The target is ribosomal RNA small subunit methyltransferase B from Bacillota, or possibly one domain of it. The site combines an exposed beta strand with largely hydrophobic surfaces on either side, and the binder is a 63-residue miniprotein. All structures and binding effects here are computed rather than measured, and may be mistaken.

Target sequence: MKYTKKEQDLSQLQTIQVSLLQSVAPLLKAGGTLVYSTCTVDREENQEVIEKFLREHPEFEGDTAFAERMPVAIKPLINGYDVQIFPQDFGSDGFYIACLRKKVE

Starting binder: QNKKFKNKKLRIIKMIIKGRLIGIFIVEDEETGEIDAAILIVPKGKEEIFEKIKKLILLILLN

Computed backbone of the complex, before any changes:
Amino acid sequence: MKYTKKEQDLSQLQTIQVSLLQSVAPLLKAGGTLVYSTCTVDREENQEVIEKFLREHPEFEGDTAFAERMPVAIKPLINGYDVQIFPQDFGSDGFYIACLRKKVE
Amino acid sequence: QNKKFKNKKLRIIKMIIKGRLIGIFIVEDEETGEIDAAILIVPKGKEEIFEKIKKLILLILLN
Repeated sequence: MKYTKKEQDLSQLQTIQVSLLQSVAPLLKAGGTLVYSTCTVDREENQEVIEKFLREHPEFEGDTAFAERMPVAIKPLINGYDVQIFPQDFGSDGFYIACLRKKVE
Repeated sequence: QNKKFKNKKLRIIKMIIKGRLIGIFIVEDEETGEIDAAILIVPKGKEEIFEKIKKLILLILLN
């Protein structure tokens, strides 16, 4: 199956970004925090990276206390452990933030 | 909460992969050597946006 050049680039970036998360995952202490952020609105680099990482790493979970630590202007946009900001929300670049926690056994 | 950063070492690793700037911040406890936090930022090659996201994420970690 062939992808367009854009689809191929995004798929390669997704793989790289998941691999970087996987490289730091074993280094974190139990209860440690892992934050992932991009300046894009593409699900392939954002939600899908986190979903794939969490699916393969049961020792991690979404940090749903994330919203309590965010500025009040962003809180209504938060979906559990992540937030996607589109350019039209604040008249700036879009960006994505996800906050994960390594479980304590 | 401010005590969380008194004995912390921040390491910053920047790389360029497929034309994208990628930054990794490692928050290490100087006494134990444990890594308390890691932050991966993909700011699309814009240093100013990298710094803004870094500041926001540090607010997350300080609370």

The binder's third strand pairs with target residues T33 to C39. Its first two strands meet the target helix carrying L13, I16 and L20, while its own helix lies against target M70, P71 and F95. Each variant is made from, and compared with, the best design so far, called the template.

The first variant is I39F+K44M. Binder I39, in the third strand, rests on target V35, while loop residue K44 grazes target C39. Calculations indicate that the pair is neutral toward complex formation. F39 keeps the V35 contact and M44 settles against C39, but the added hydrophobic surface brings no evident gain.

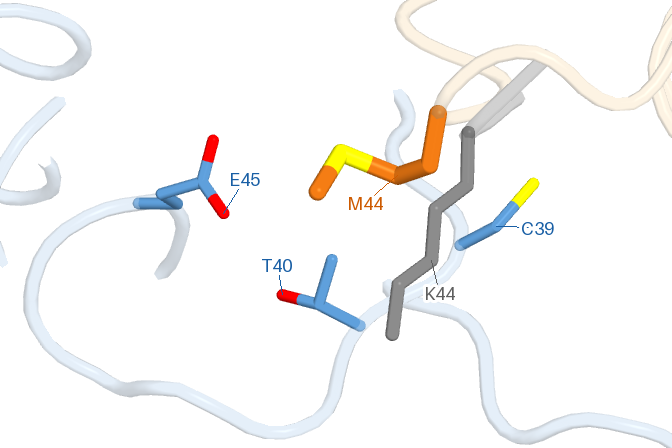
K44M beside target C39, T40 and E45, with the old side chain gray, the new one orange and target residues blue. Only one of the repeated predictions is pictured each time, with dashes for its possible hydrogen bonds; some don't hold up in repeat predictions, and the text doesn't count them.

K18M+K46Y replaces two loop lysines. K18 hydrogen-bonds to target Q12 and touches L13 and I16, while K46 forms a salt bridge with target D93. The change is predicted to be neutral for binding. M18 lies against K18's partners plus target D9, and Y46 finds no stable contact. Extra packing may offset the lost polar interactions.

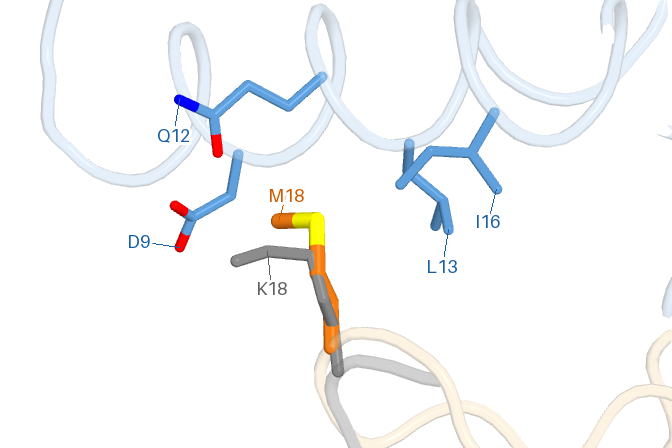
K18M with target D9, Q12, L13 and I16.

Next comes K44P+I49E, at the loop lysine near target C39 and a helix isoleucine touching target C39 and D93. Predicted binding is enhanced, and this becomes the template. P44 packs against C39, while E49 meets target S92 and D93 despite the latter's like charge. Proline may steady the loop, but neither substitution is tested alone.

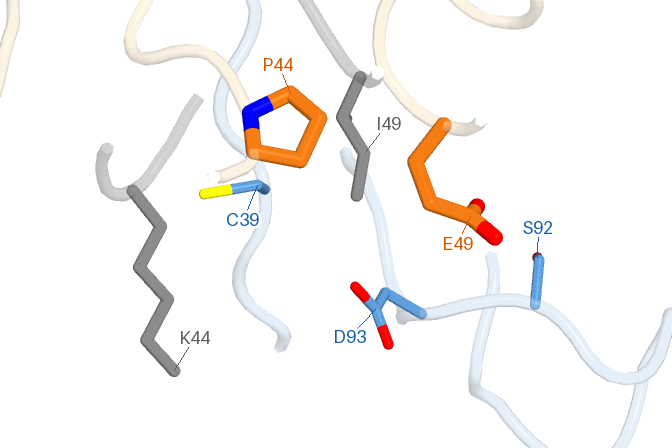
I49E and K44P with target C39, S92 and D93.

D36E+I57V alters a strand aspartate salt-bridged to target K29 and a helix isoleucine on target V35. The computed effect is a reduction in binding. V57 still reaches V35, but E36 loses the salt bridge, suggesting that side-chain length matters here as well as charge.

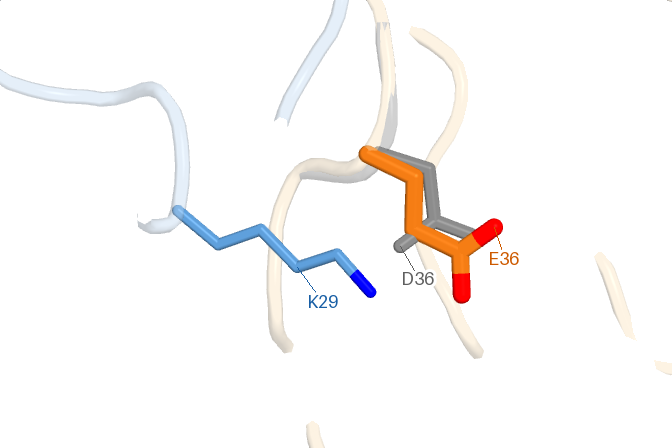
D36E with target K29.

In L40F+E49R, the strand leucine starts out against target L20, L21 and Y36, and the glutamate beside target S92 and D93. Calculations show little difference in complex formation. R49 makes a salt bridge with D93, while F40 moves to target S37, T38 and C39 and loses its backbone hydrogen bonds. Gain and loss may cancel.

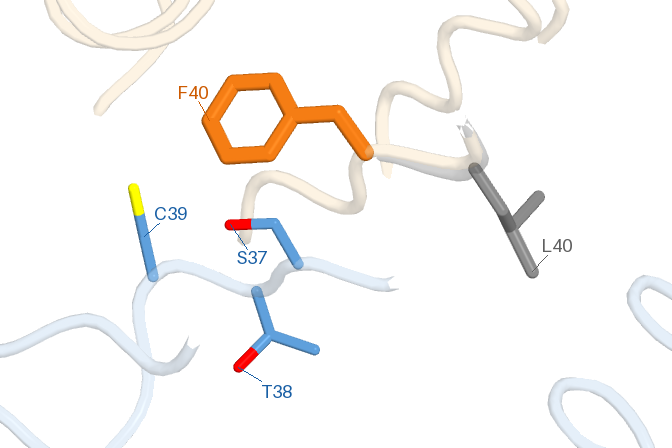
L40F with target S37, T38 and C39, the old binder overlaid on the new pose.

I35S+A37K changes the third strand, where I35 touches target L27 and L28, and A37 touches target T33. The modelled change is neutral for binding. S35 retains L28 and a backbone bond to target K29, while K37 only brushes the surface, perhaps leaving its charge in solvent.

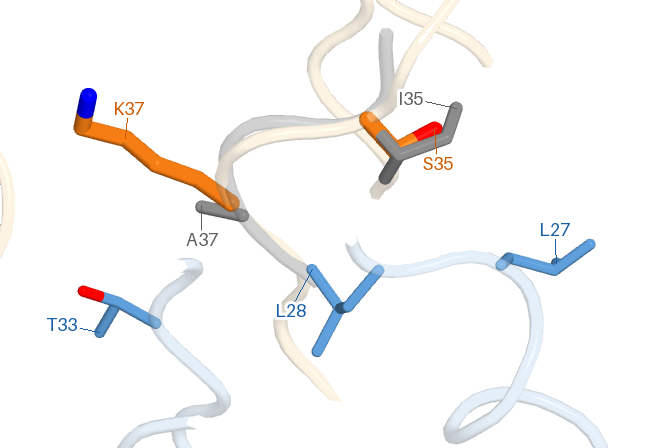
I35S and A37K with target L27, L28 and T33.

V42I+L61F enlarges a strand valine on target Q17 and T38 and a helix leucine that scarcely reaches target T33. Predicted binding is impaired. I42 adds target Y36, and F61 reaches target V35, F66, I97 and C99. Binder L56 loses target I97, however, so the added bulk may disturb existing packing.

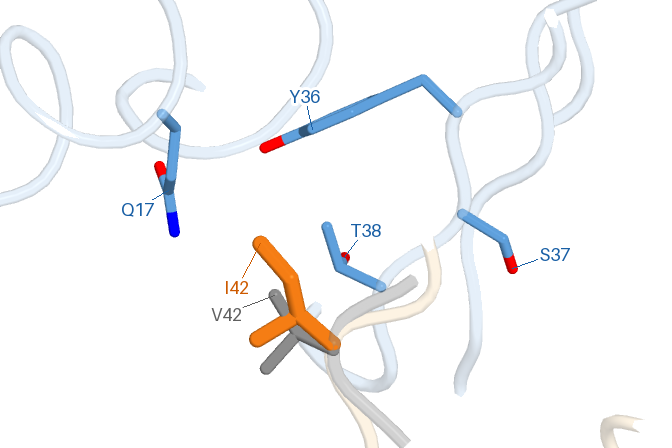
V42I with target Q17, Y36, S37 and T38.

I39E+L56N puts polar groups in place of I39, on target V35, and helix residue L56, on target P71, F95 and I97. The expected effect is a large reduction in binding. E39 keeps V35 and hydrogen-bonds to target S37, but N56 has no lasting contact. Leaving leucine's hydrophobic patch uncovered is a likely cause, though E39 may contribute.

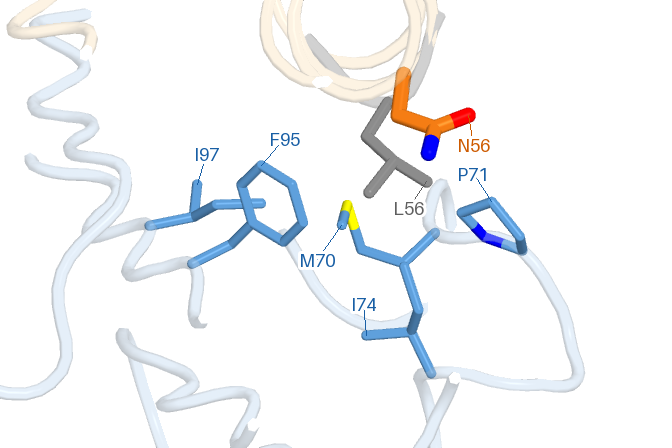
L56N with target M70, P71, I74, F95 and I97.

A38R+I41N alters two strand residues. A38 touches target L28 and shares backbone bonds with target T33 and V35, while I41 rests on target S37. Calculations indicate that the pair strongly disfavors complex formation. Binder A37 takes over those backbone bonds, and N41 bonds to target S37, C39 and E45. The strand appears to slip by one residue, possibly putting asparagine where a hydrophobic group fits better.

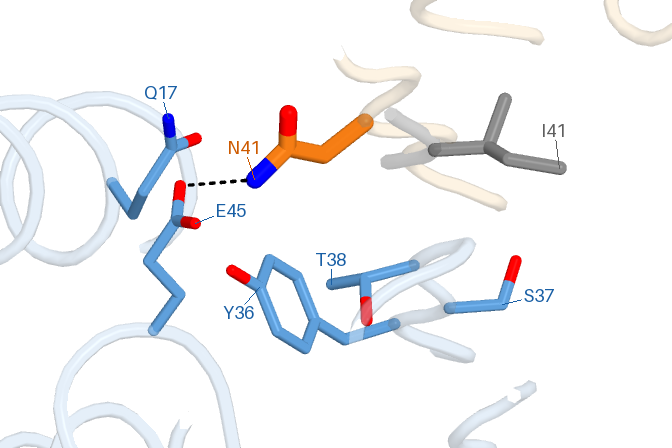
I41N with target Q17, Y36, S37, T38 and E45.

A38E+K52R changes the same alanine, along with a helix lysine that skims target S92. This is predicted to be neutral for binding. The pose shifts, with binder A37 again taking the backbone bonds, E38 touching target V35 and hydrogen-bonding to S37, and R52 making no steady contact. The strand can apparently rearrange to accommodate a charge at position 38.

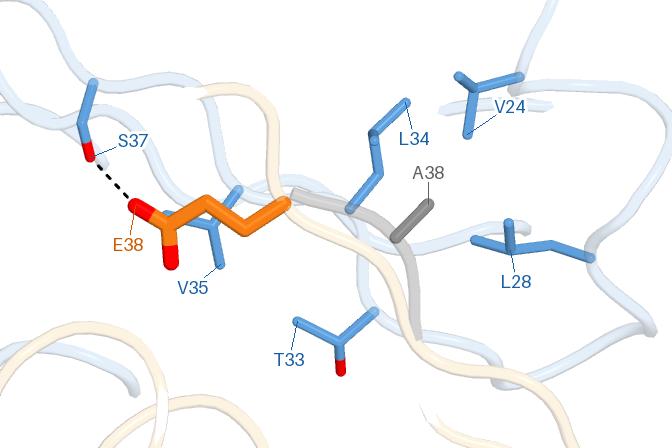
A38E with target V24, L28, T33, L34, V35 and S37.

I41V+E49Q shortens the isoleucine on target S37 and removes the charge beside target S92 and D93. What follows for modelled binding is severe impairment. V41 hardly reaches S37, while Q49 hydrogen-bonds to the D93 backbone. Lost packing may matter, but the contacts do not explain so large a drop.

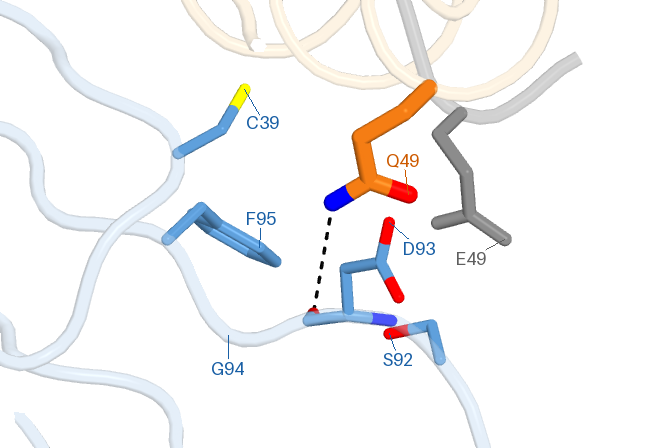
E49Q with target C39, S92, D93, G94 and F95.

F5V+P43T changes two loop residues: F5 has no regular target contact, and P43 lightly touches target C39. The computed effect on binding is an improvement, making this the template. V5 remains off the interface, and T43 only grazes target C39 and T40.

The larger change is in the strand's register, meaning which residues pair across the two chains. Binder A37, I39 and I41 now make the backbone bonds once made by A38, L40 and V42, and I39 nestles against target L20, V24 and Y36. Removing proline may free the strand to settle this way, although a role for F5V cannot be excluded.

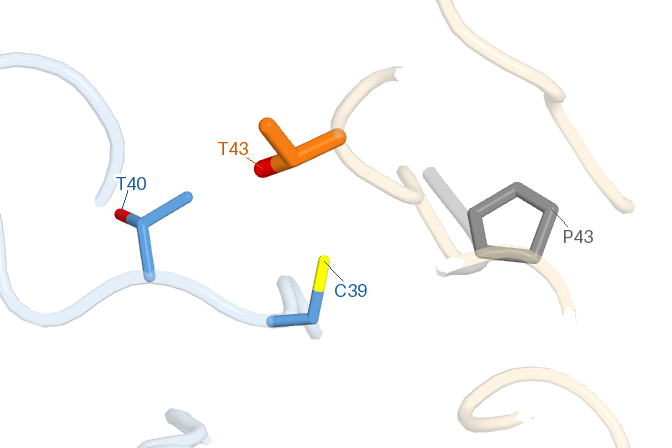
P43T with target C39 and T40, the old binder overlaid on the new pose.

A37K+K46R replaces an alanine now facing target V24 and a lysine resting on target D93. Calculations indicate that this disfavors complex formation. The pose shifts, K37 loses the backbone bonds to target T33 and V35, and R46 leaves D93. A37K was tolerated alongside I35S, so the new register may offer lysine less room, though K46R could also be responsible.

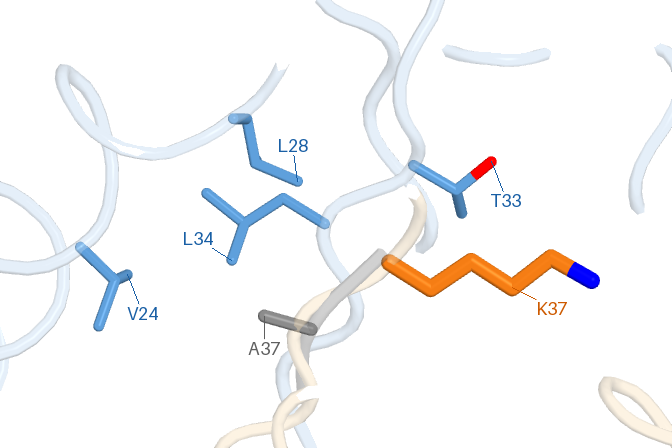
A37K with target V24, L28, T33 and L34.

I26K+I39K places lysines at second-strand I26, marginally touching target L27, and at I39, among target L20, V24 and Y36. The pair is a major setback for predicted binding. K26 stays peripheral, while K39 loses its backbone bonds and touches only target V35. The cost of burying a charge probably keeps it out of the hydrophobic patch.

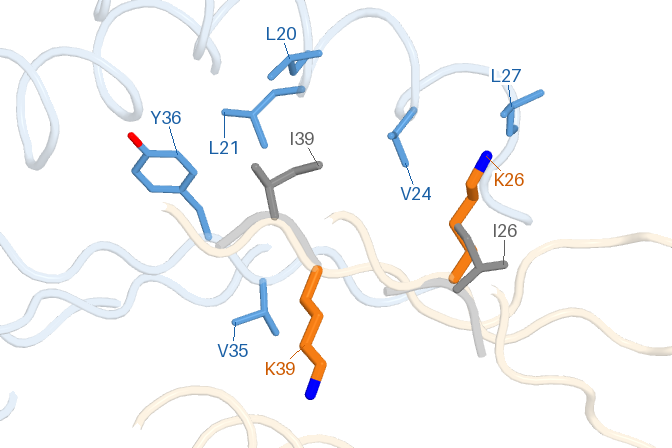
I39K and I26K with target L20, L21, V24, L27, V35 and Y36.

R20K+E49D preserves both charges. Second-strand R20 touches target L13 and forms a salt bridge with target E45, while E49 lies on target C39 and D93. Modelled binding is greatly impaired. K20 keeps both interactions, but D49 stops packing against D93 while remaining near its charge. Repulsion without that packing may hurt, as may the loss of contacts between binder D36 and target T33.

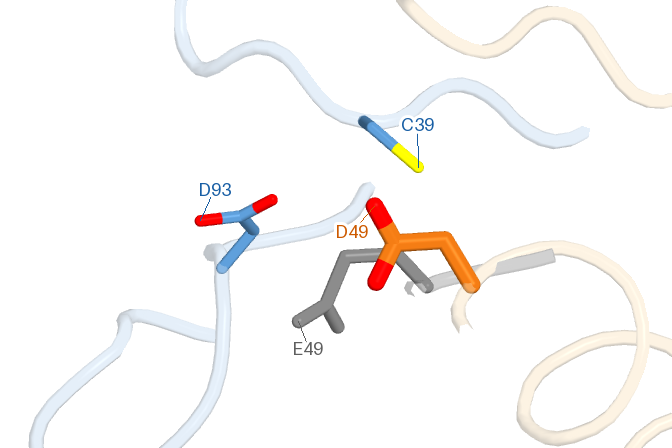
E49D with target C39 and D93.

I17M+T32N changes a first-strand isoleucine on target I16 and a loop threonine just reaching target K29. The predicted effect is reduced binding. M17 retains I16 and N32 has no stable partner, but the pose shifts and binder K18 loses target I16. Branched isoleucine may hold this edge better than flexible methionine.

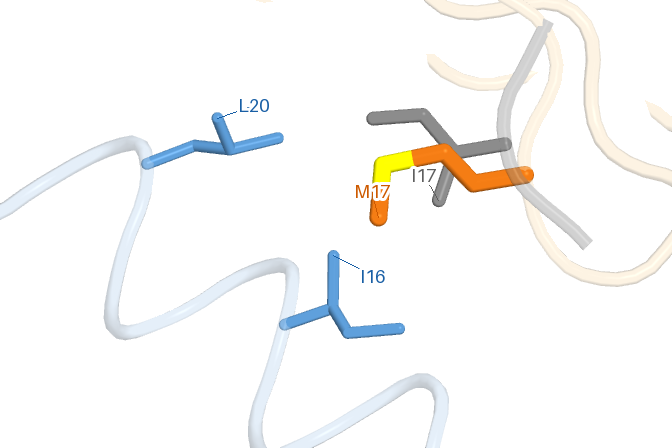
I17M with target I16 and L20.

A38S+L40Q introduces polar groups at strand positions resting on target V35 and S37, respectively. Calculations indicate no net effect on complex formation. Both contacts loosen, while binder I39 gains target L21 and L34. In this register, positions 38 and 40 seem less demanding than their neighbors.

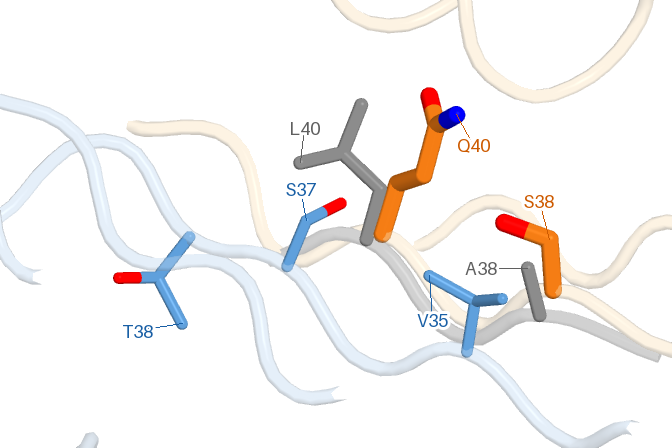
L40Q and A38S with target V35, S37 and T38.

The best design overall carries F5V+P43T+K44P+I49E. It is predicted to bind far better than the starting binder, and its interface is modelled with confidence.

Final binder: QNKKVKNKKLRIIKMIIKGRLIGIFIVEDEETGEIDAAILIVTPGKEEEFEKIKKLILLILLN

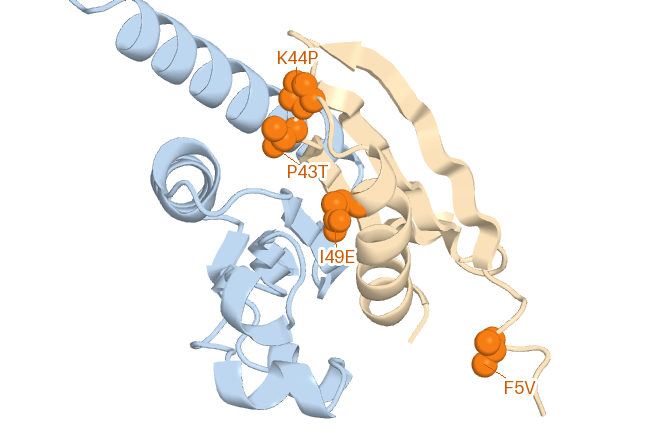
The final complex, with the target pale blue, the binder pale orange and side chains that differ from the start as orange spheres.

For this target, the predictions favor a binder strand that pairs with target T33 to C39 through positions 37, 39 and 41. That arrangement appears to suit a small residue at 37 and hydrophobic isoleucines at 39 and 41, while 38 and 40 tolerate polar groups. Threonine and proline follow at 43 and 44, though each arrived with another substitution.

On one flank, the favored binder covers the target's M70 and P71 region with hydrophobic L56, L59 and I60. On the other, binder I17 and I22 meet target I16 and L20, and binder R20 supplies a positive charge for target E45. Binder position 49 accepts glutamate or arginine, so charge alone is a poor guide there.

With the caution that every substitution came in a pair, the predictions argue against lysine at binder 37 or 39 in the final register, a polar residue at 56, a smaller or polar one at 41, aspartate or glutamine at 49, and added bulk at 42 and 61 together.